Client: The target is PAE1111, an uncharacterized protein from Pyrobaculum aerophilum.

Target sequence: MEFSVGGVEVVLMRGDITEVEADAIVNAANSYLEHGGGVAGAIVRKGGQVIQEESREWVRKHGPVPVGDVAVTSAGRLKAKYVIHAVGPRCGVEPIEKLAEAVKNALLKAEELGLVSIALPAISTGIFGCPYDAAAEQMATAIREVAPALRSIRRILVVLYGEEAYQKFLEVFKKHLPGGRL

Starting nanobody: QVQLVESGGGMVQPGGSLRLSCAASGFTFSLNPMSWVRRAPGKGPEWVSTIGHSGSSTSYADSVKGRFTISRDNAKNTLYLQMNSLKPEDTALYYCATFTIIDGKLHDHWGQGTQVTVSS

All structures and binding outcomes here are computed predictions, not experimental measurements.

What do the binder mutations Thr98Asn and Asp108Thr do together? Thr98 grazes target His62, and Asp108 forms a salt bridge with target Lys61.

Consultant: The variant comes out about level in the prediction, so the starting design remains the parent. Thr108 hydrogen-bonds to target His62, which may offset the lost salt bridge, though contacts also shift elsewhere.

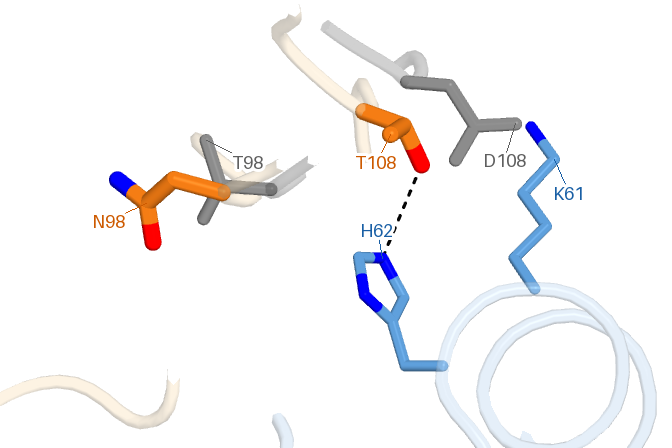
Asp108Thr and Thr98Asn near target Lys61 and His62, with old side chains gray, new ones orange and target residues blue. Dashes in these pictures mark polar contacts in a single prediction; a bond that most other predictions lack is treated as absent in the text.

Client: What about Leu31Tyr in CDR1? The leucine rests against target Leu108.

Consultant: That is expected to hurt badly, and no reliable binding arrangement emerges. A rigid aromatic ring may fit poorly against this target helix.

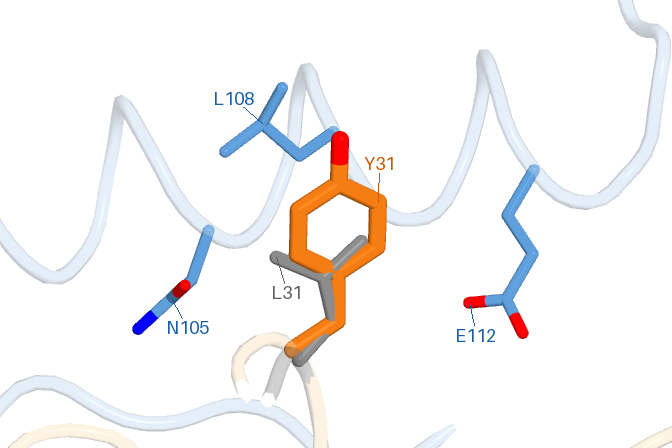
Leu31Tyr beside target Asn105, Leu108 and Glu112.

Client: And Leu31Arg, at that same contact with target Leu108?

Consultant: It comes out ahead in the prediction and becomes the parent. Arg31 still lies against Leu108. Its flexible hydrocarbon stem probably stands in for leucine while its charged tip can reach water, but no new contact explains the gain.

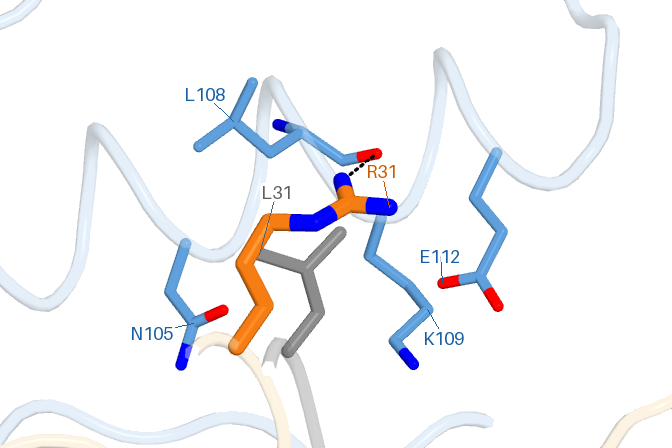
Leu31Arg beside target Asn105, Leu108, Lys109 and Glu112.

Client: In CDR2, Ser54 lightly brushes target Lys98 and Glu101. How does Ser54Tyr fare?

Consultant: It falls far behind in the prediction, with no dependable placement on the target. The ring may be too bulky beside those charged side chains.

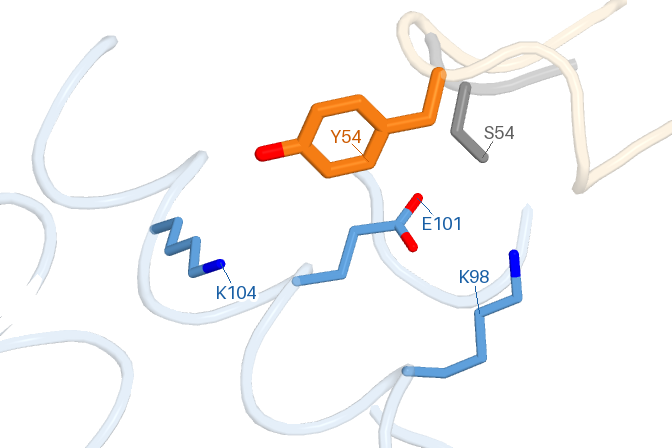
Ser54Tyr with target Lys98, Glu101 and Lys104.

Client: Its neighbor His53 lies against target Asp69 and Asn105 and hydrogen-bonds to both. What does His53Arg do?

Consultant: In this parent, it is expected to hurt greatly. The complex becomes uncertain, so contacts offer no explanation. An acidic partner nearby is apparently not enough to make arginine favorable.

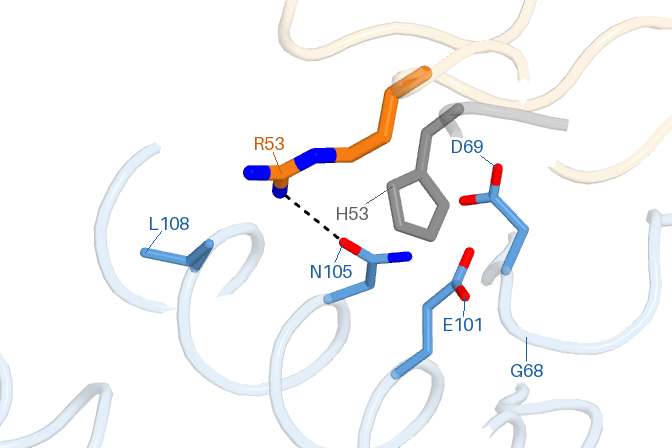
His53Arg with target Asp69, Glu101 and Asn105.

Client: How about Pro33Lys with Ile101Phe? Pro33 in CDR1 touches target Pro66 and Asp69; Ile101 in CDR3 touches target Val72, Tyr82 and Leu113.

Consultant: The pair comes out far behind, without a trustworthy predicted complex. Burying a charge or crowding the nonpolar patch could each be responsible.

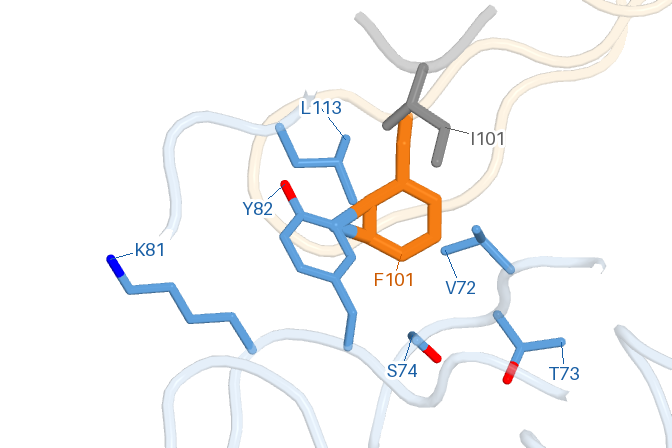
Ile101Phe near target Val72, Tyr82 and Leu113.

Client: And Ile51Phe with Ser54Gln in CDR2? Ile51 only skims target Pro66, as Ser54 does target Lys98 and Glu101.

Consultant: Together they are expected to hurt severely, leaving the binder's position unresolved. Both add bulk, which might distort the loop, but their effects cannot be separated.

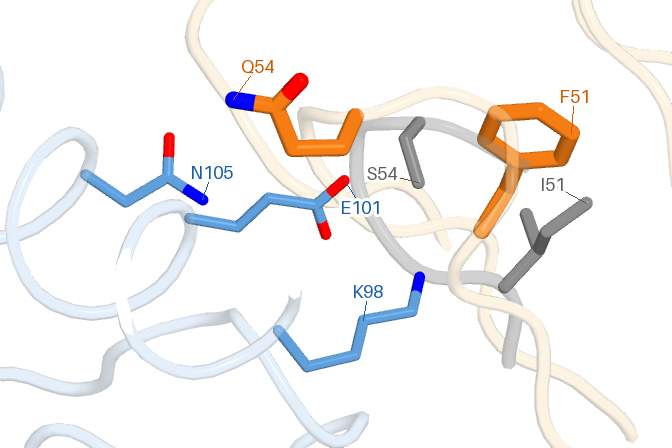
Ser54Gln and Ile51Phe with target Lys98, Glu101 and Asn105.

Client: What of Phe99Tyr with Asp108Gln in CDR3? Phe99 sits against target Trp58 and His62, while Asp108 pairs with target Lys61 and hydrogen-bonds to His62.

Consultant: This variant lands far behind in the prediction and has no credible docking. Losing the salt bridge is a possible cause, although the variant containing Asp108Thr loses it and stays level.

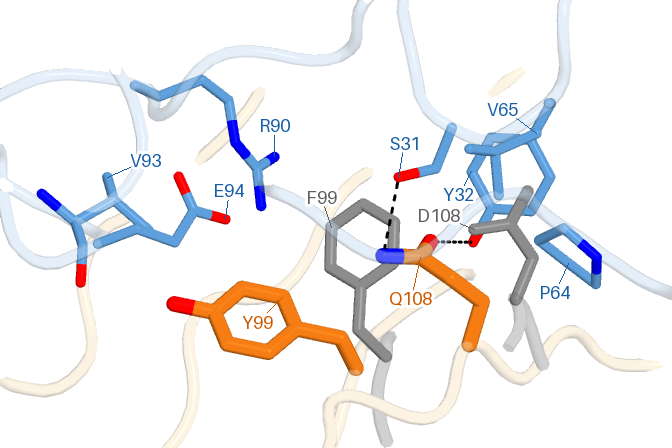
Asp108Gln and Phe99Tyr, with the old binder overlaid on the new pose, near target Tyr32, Pro64, Val65 and Arg90.

Client: What happens with Ile101Leu alone, where isoleucine meets target Val72, Tyr82 and Leu113?

Consultant: It is expected to hurt a great deal, and no convincing complex forms. Leucine matches isoleucine in size and greasiness, so branching probably matters here, for either packing or loop shape.

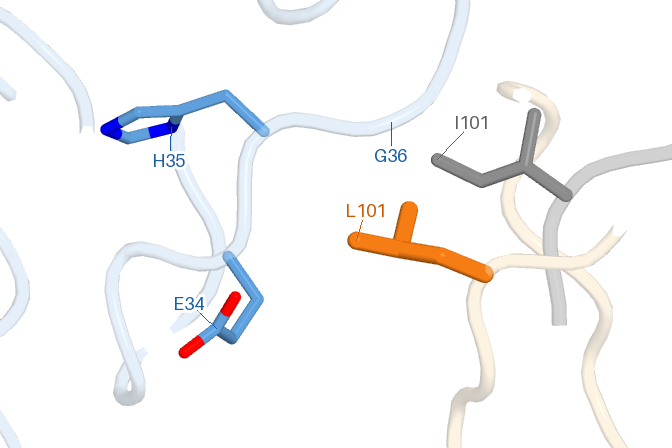
Ile101Leu, with the old binder overlaid on the new pose, near target Glu34, His35 and Gly36.

Client: And His53Leu with Ile101Val? His53 bonds to target Asp69 and Asn105, and Ile101 covers that same nonpolar patch.

Consultant: They come out far behind in the prediction, again with uncertain placement. Leucine cannot make side-chain hydrogen bonds and valine has less reach; either might matter.

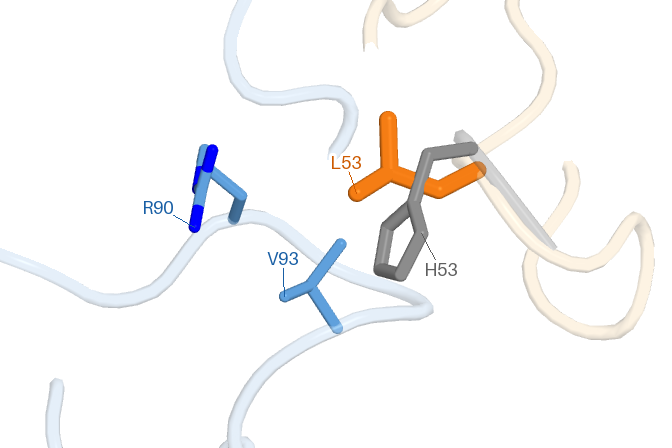
His53Leu, with the old binder overlaid on the new pose, near target Arg90 and Val93.

Client: What about Arg31Val with Phe99Ile? Arg31 contacts target Leu108, and Phe99 contacts target Trp58 and His62.

Consultant: The combination is expected to hurt heavily and yields no reliable structure. Valine may be too short to reach Leu108, but neither mutation can be blamed individually.

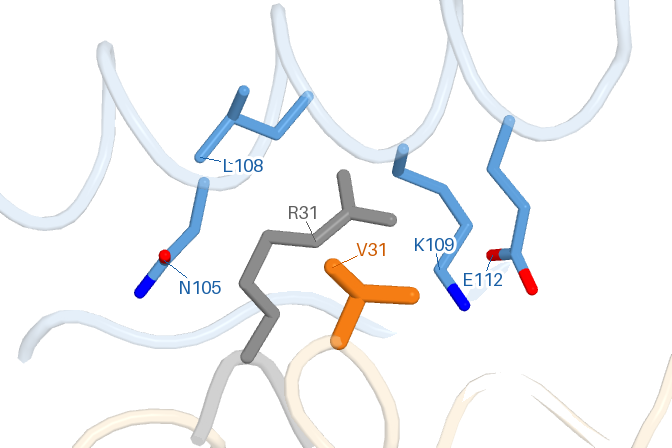
Arg31Val beside target Asn105, Leu108, Lys109 and Glu112.

Client: Suppose His53Ser accompanies Phe99Tyr. The histidine engages target Asp69 and Asn105, the phenylalanine target Trp58 and His62.

Consultant: That pair is expected to help, and both mutations join Arg31 in the parent. Ser53 preserves the hydrogen bonds with less bulk, and binder Ser54 regains a bond to target Glu101. Tyr99 keeps the ring packing and adds a hydrogen bond to the backbone of target Val70. Either mutation could supply the gain. Since tyrosine is tolerated here, suspicion for its earlier setback shifts toward Asp108Gln or that particular pairing.

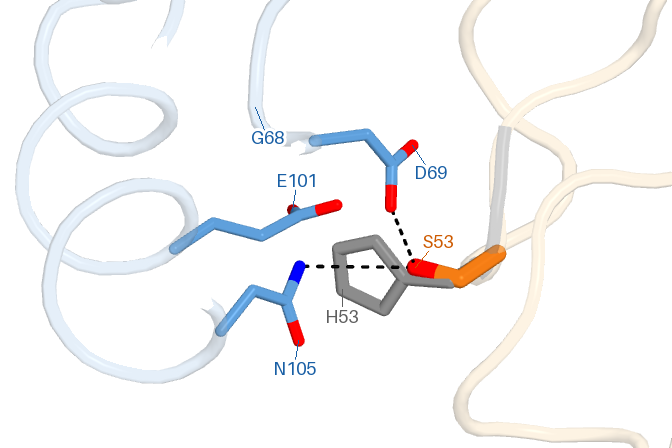
His53Ser with target Gly68, Asp69, Glu101 and Asn105.

Client: How do Pro33Asn and Leu106Phe fare? Pro33 rests on target Pro66 and Asp69; Leu106 in CDR3 hardly reaches target Trp58.

Consultant: They come out far behind in the prediction. Phe106 meets target Val72 and Thr73. Asn33 touches target Trp58 and Asp69 and bonds to the Val70 backbone, while binder Tyr99 loses its bond there. Competition for that backbone, or the lost Pro66 packing, may contribute.

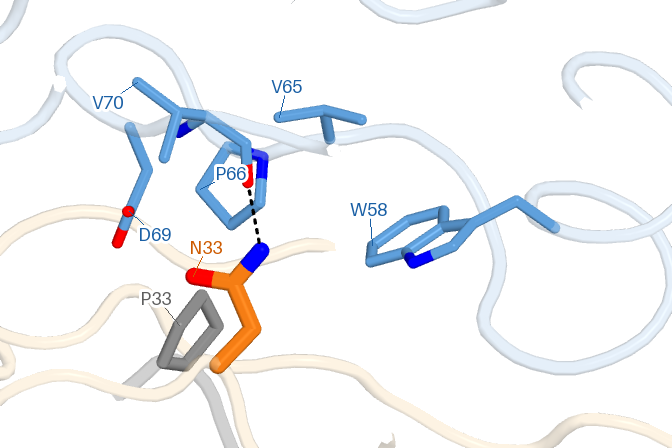
Pro33Asn among target Trp58, Pro66, Asp69 and Val70.

Client: And Pro33Ile with Ile101Asp? Pro33 has those same partners, while Ile101 now lies against target Lys109 and Leu113.

Consultant: This variant is expected to hurt. Ile33 keeps proline's contacts and adds target Trp58, but Asp101 retains only Leu113, and binder Tyr99 again loses its backbone partner. A carboxylate against leucine is a plausible cost.

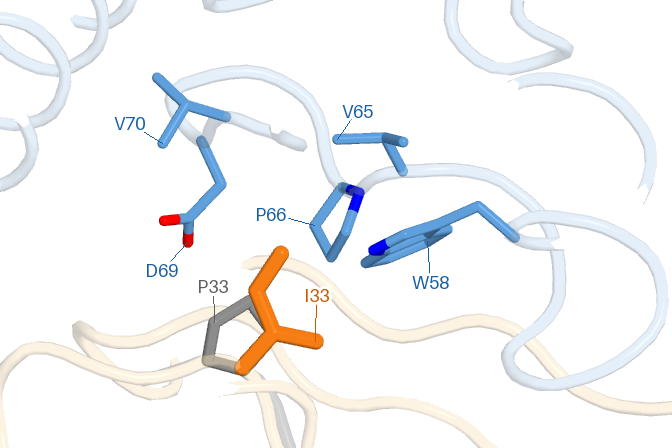
Pro33Ile among target Trp58, Val65, Pro66 and Asp69.

Client: Ser57 in CDR2 touches target Pro66 and hydrogen-bonds to target Lys98 and the Val67 backbone. What does Ser57Val do?

Consultant: It comes out slightly ahead in the prediction and is carried forward. Val57 keeps only the Pro66 contact. Exposed hydrogen bonds may be worth little against competing water, while valine suits proline's nonpolar ring.

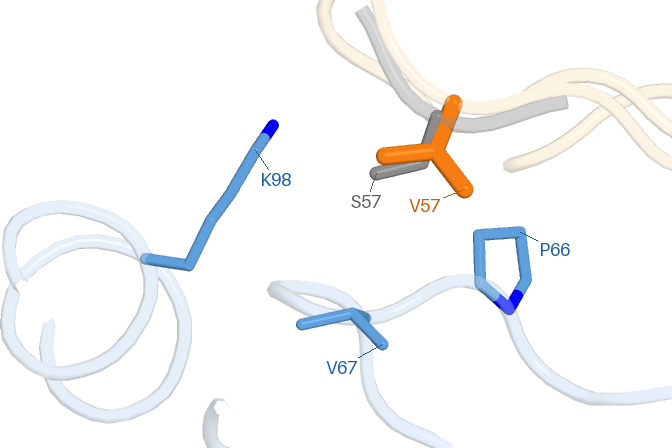
Ser57Val with target Pro66, Val67 and Lys98.

Client: What about Thr50Met, also in CDR2? Threonine bonds to the backbone of target His62 and touches Pro66.

Consultant: It is expected to hurt substantially. Met50 contacts target Trp58, His62 and Pro66, but the backbone hydrogen bond disappears, as does the one from binder Ser35 to His62. Extra packing apparently cannot replace those polar anchors.

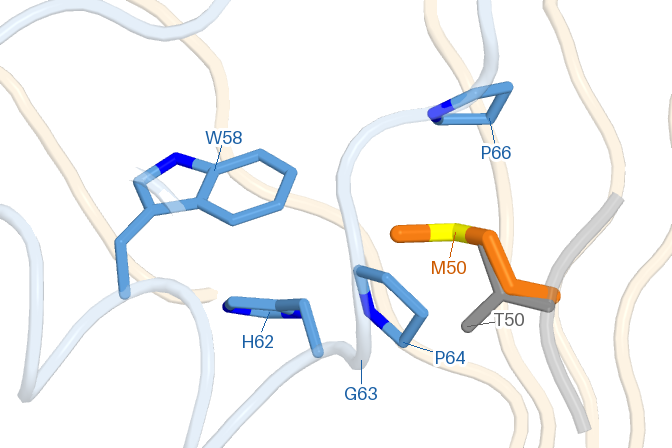
Thr50Met near target Trp58, His62, Pro64 and Pro66.

Client: How about Pro33Tyr with Tyr99Ile? Pro33 contacts target Pro66 and Asp69; Tyr99 leans on target Trp58 and bonds to the Val70 backbone.

Consultant: The pair comes out ahead in the prediction and becomes the parent. Tyr33 hydrogen-bonds to target Trp58 and spreads across Trp58, Val65, Pro66 and Asp69. Ile99 gives up the Val70 bond but nestles against target Trp58 and His62. The smaller residue at 99 may make room for the ring at 33, though neither mutation is tested alone.

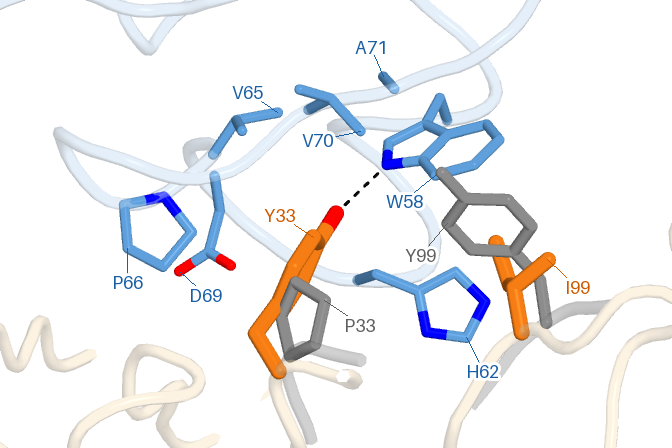
Pro33Tyr and Tyr99Ile among target Trp58, His62, Val65, Pro66 and Asp69.

Client: What if Ser53His and Val57Ser restore the original residues? Ser53 currently bonds to target Asp69, and Val57 touches target Pro66.

Consultant: Little change is expected, and the parent stays. His53 adds a bond to target Asn105 and Ser57 one to the target's Val67 backbone, but binder Trp47 loses its hold on target His62. The gains and losses may cancel.

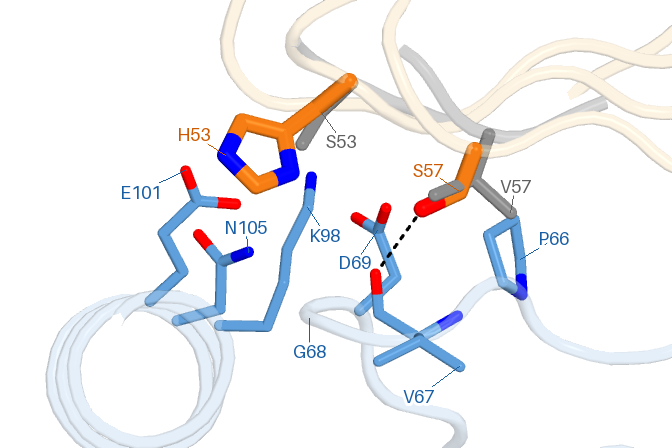
Ser53His and Val57Ser with target Pro66, Val67, Asp69 and Asn105.

Client: And Ser53Arg, replacing the serine bonded to target Asp69?

Consultant: It comes out roughly even in the prediction, so serine is kept. Arg53 forms a salt bridge with Asp69 and bonds to target Asn105, while binder Trp47 and Ser54 lose hydrogen bonds. Given the large setback with His53Arg, tolerance for arginine seems to depend on the surrounding binder residues.

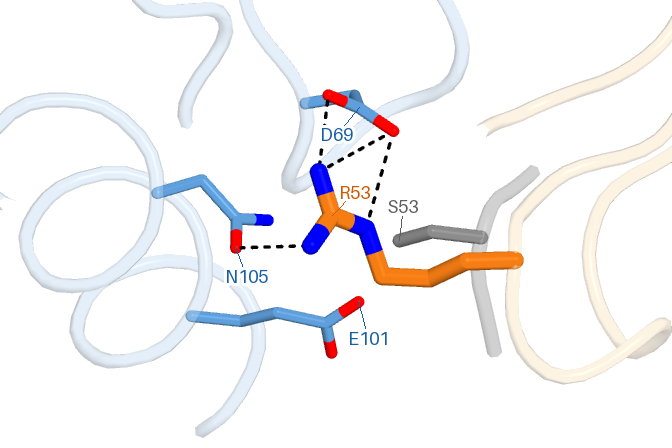
Ser53Arg with target Asp69, Glu101 and Asn105.

Client: Which design is best overall?

Consultant: The one carrying Leu31Arg, Pro33Tyr, His53Ser, Ser57Val and Phe99Ile. It comes out far ahead of the start in the prediction, with a confidently modelled interface.

Its sequence: QVQLVESGGGMVQPGGSLRLSCAASGFTFSRNYMSWVRRAPGKGPEWVSTIGSSGSVTSYADSVKGRFTISRDNAKNTLYLQMNSLKPEDTALYYCATITIIDGKLHDHWGQGTQVTVSS

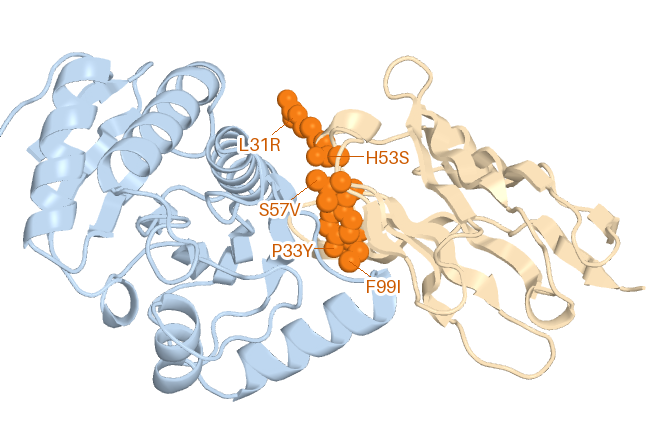
The final complex, with the target pale blue, the binder pale orange and side chains that differ from the start as orange spheres.

Client: So what does this target want from a binder?

Consultant: The predictions favor close packing around target Trp58, His62 and Pro66, supplied by binder Tyr33 paired with Ile99, with a small benefit from Val57. Binder Ser35, Thr50 and framework Trp47 hydrogen-bond to the backbone of target His62, and a short polar residue at 50 is strongly preferred over methionine.

Around that center, they favor serines at binder positions 53, 54 and 56, bonding to target Asp69, Lys98 and Glu101, although 53 accepts histidine or arginine in some settings. Binder Arg31 lies along target Leu108, binder Ile101 against target Lys109, Glu112 and Leu113, and binder Asp108 pairs with target Lys61.

They disfavor tyrosine at binder positions 31 and 54, and even leucine at 101. Every other variant altering Ile101 also falls behind, though each carries another mutation. Above all, the predictions favor side chains that fit their neighbors over those that merely add contacts.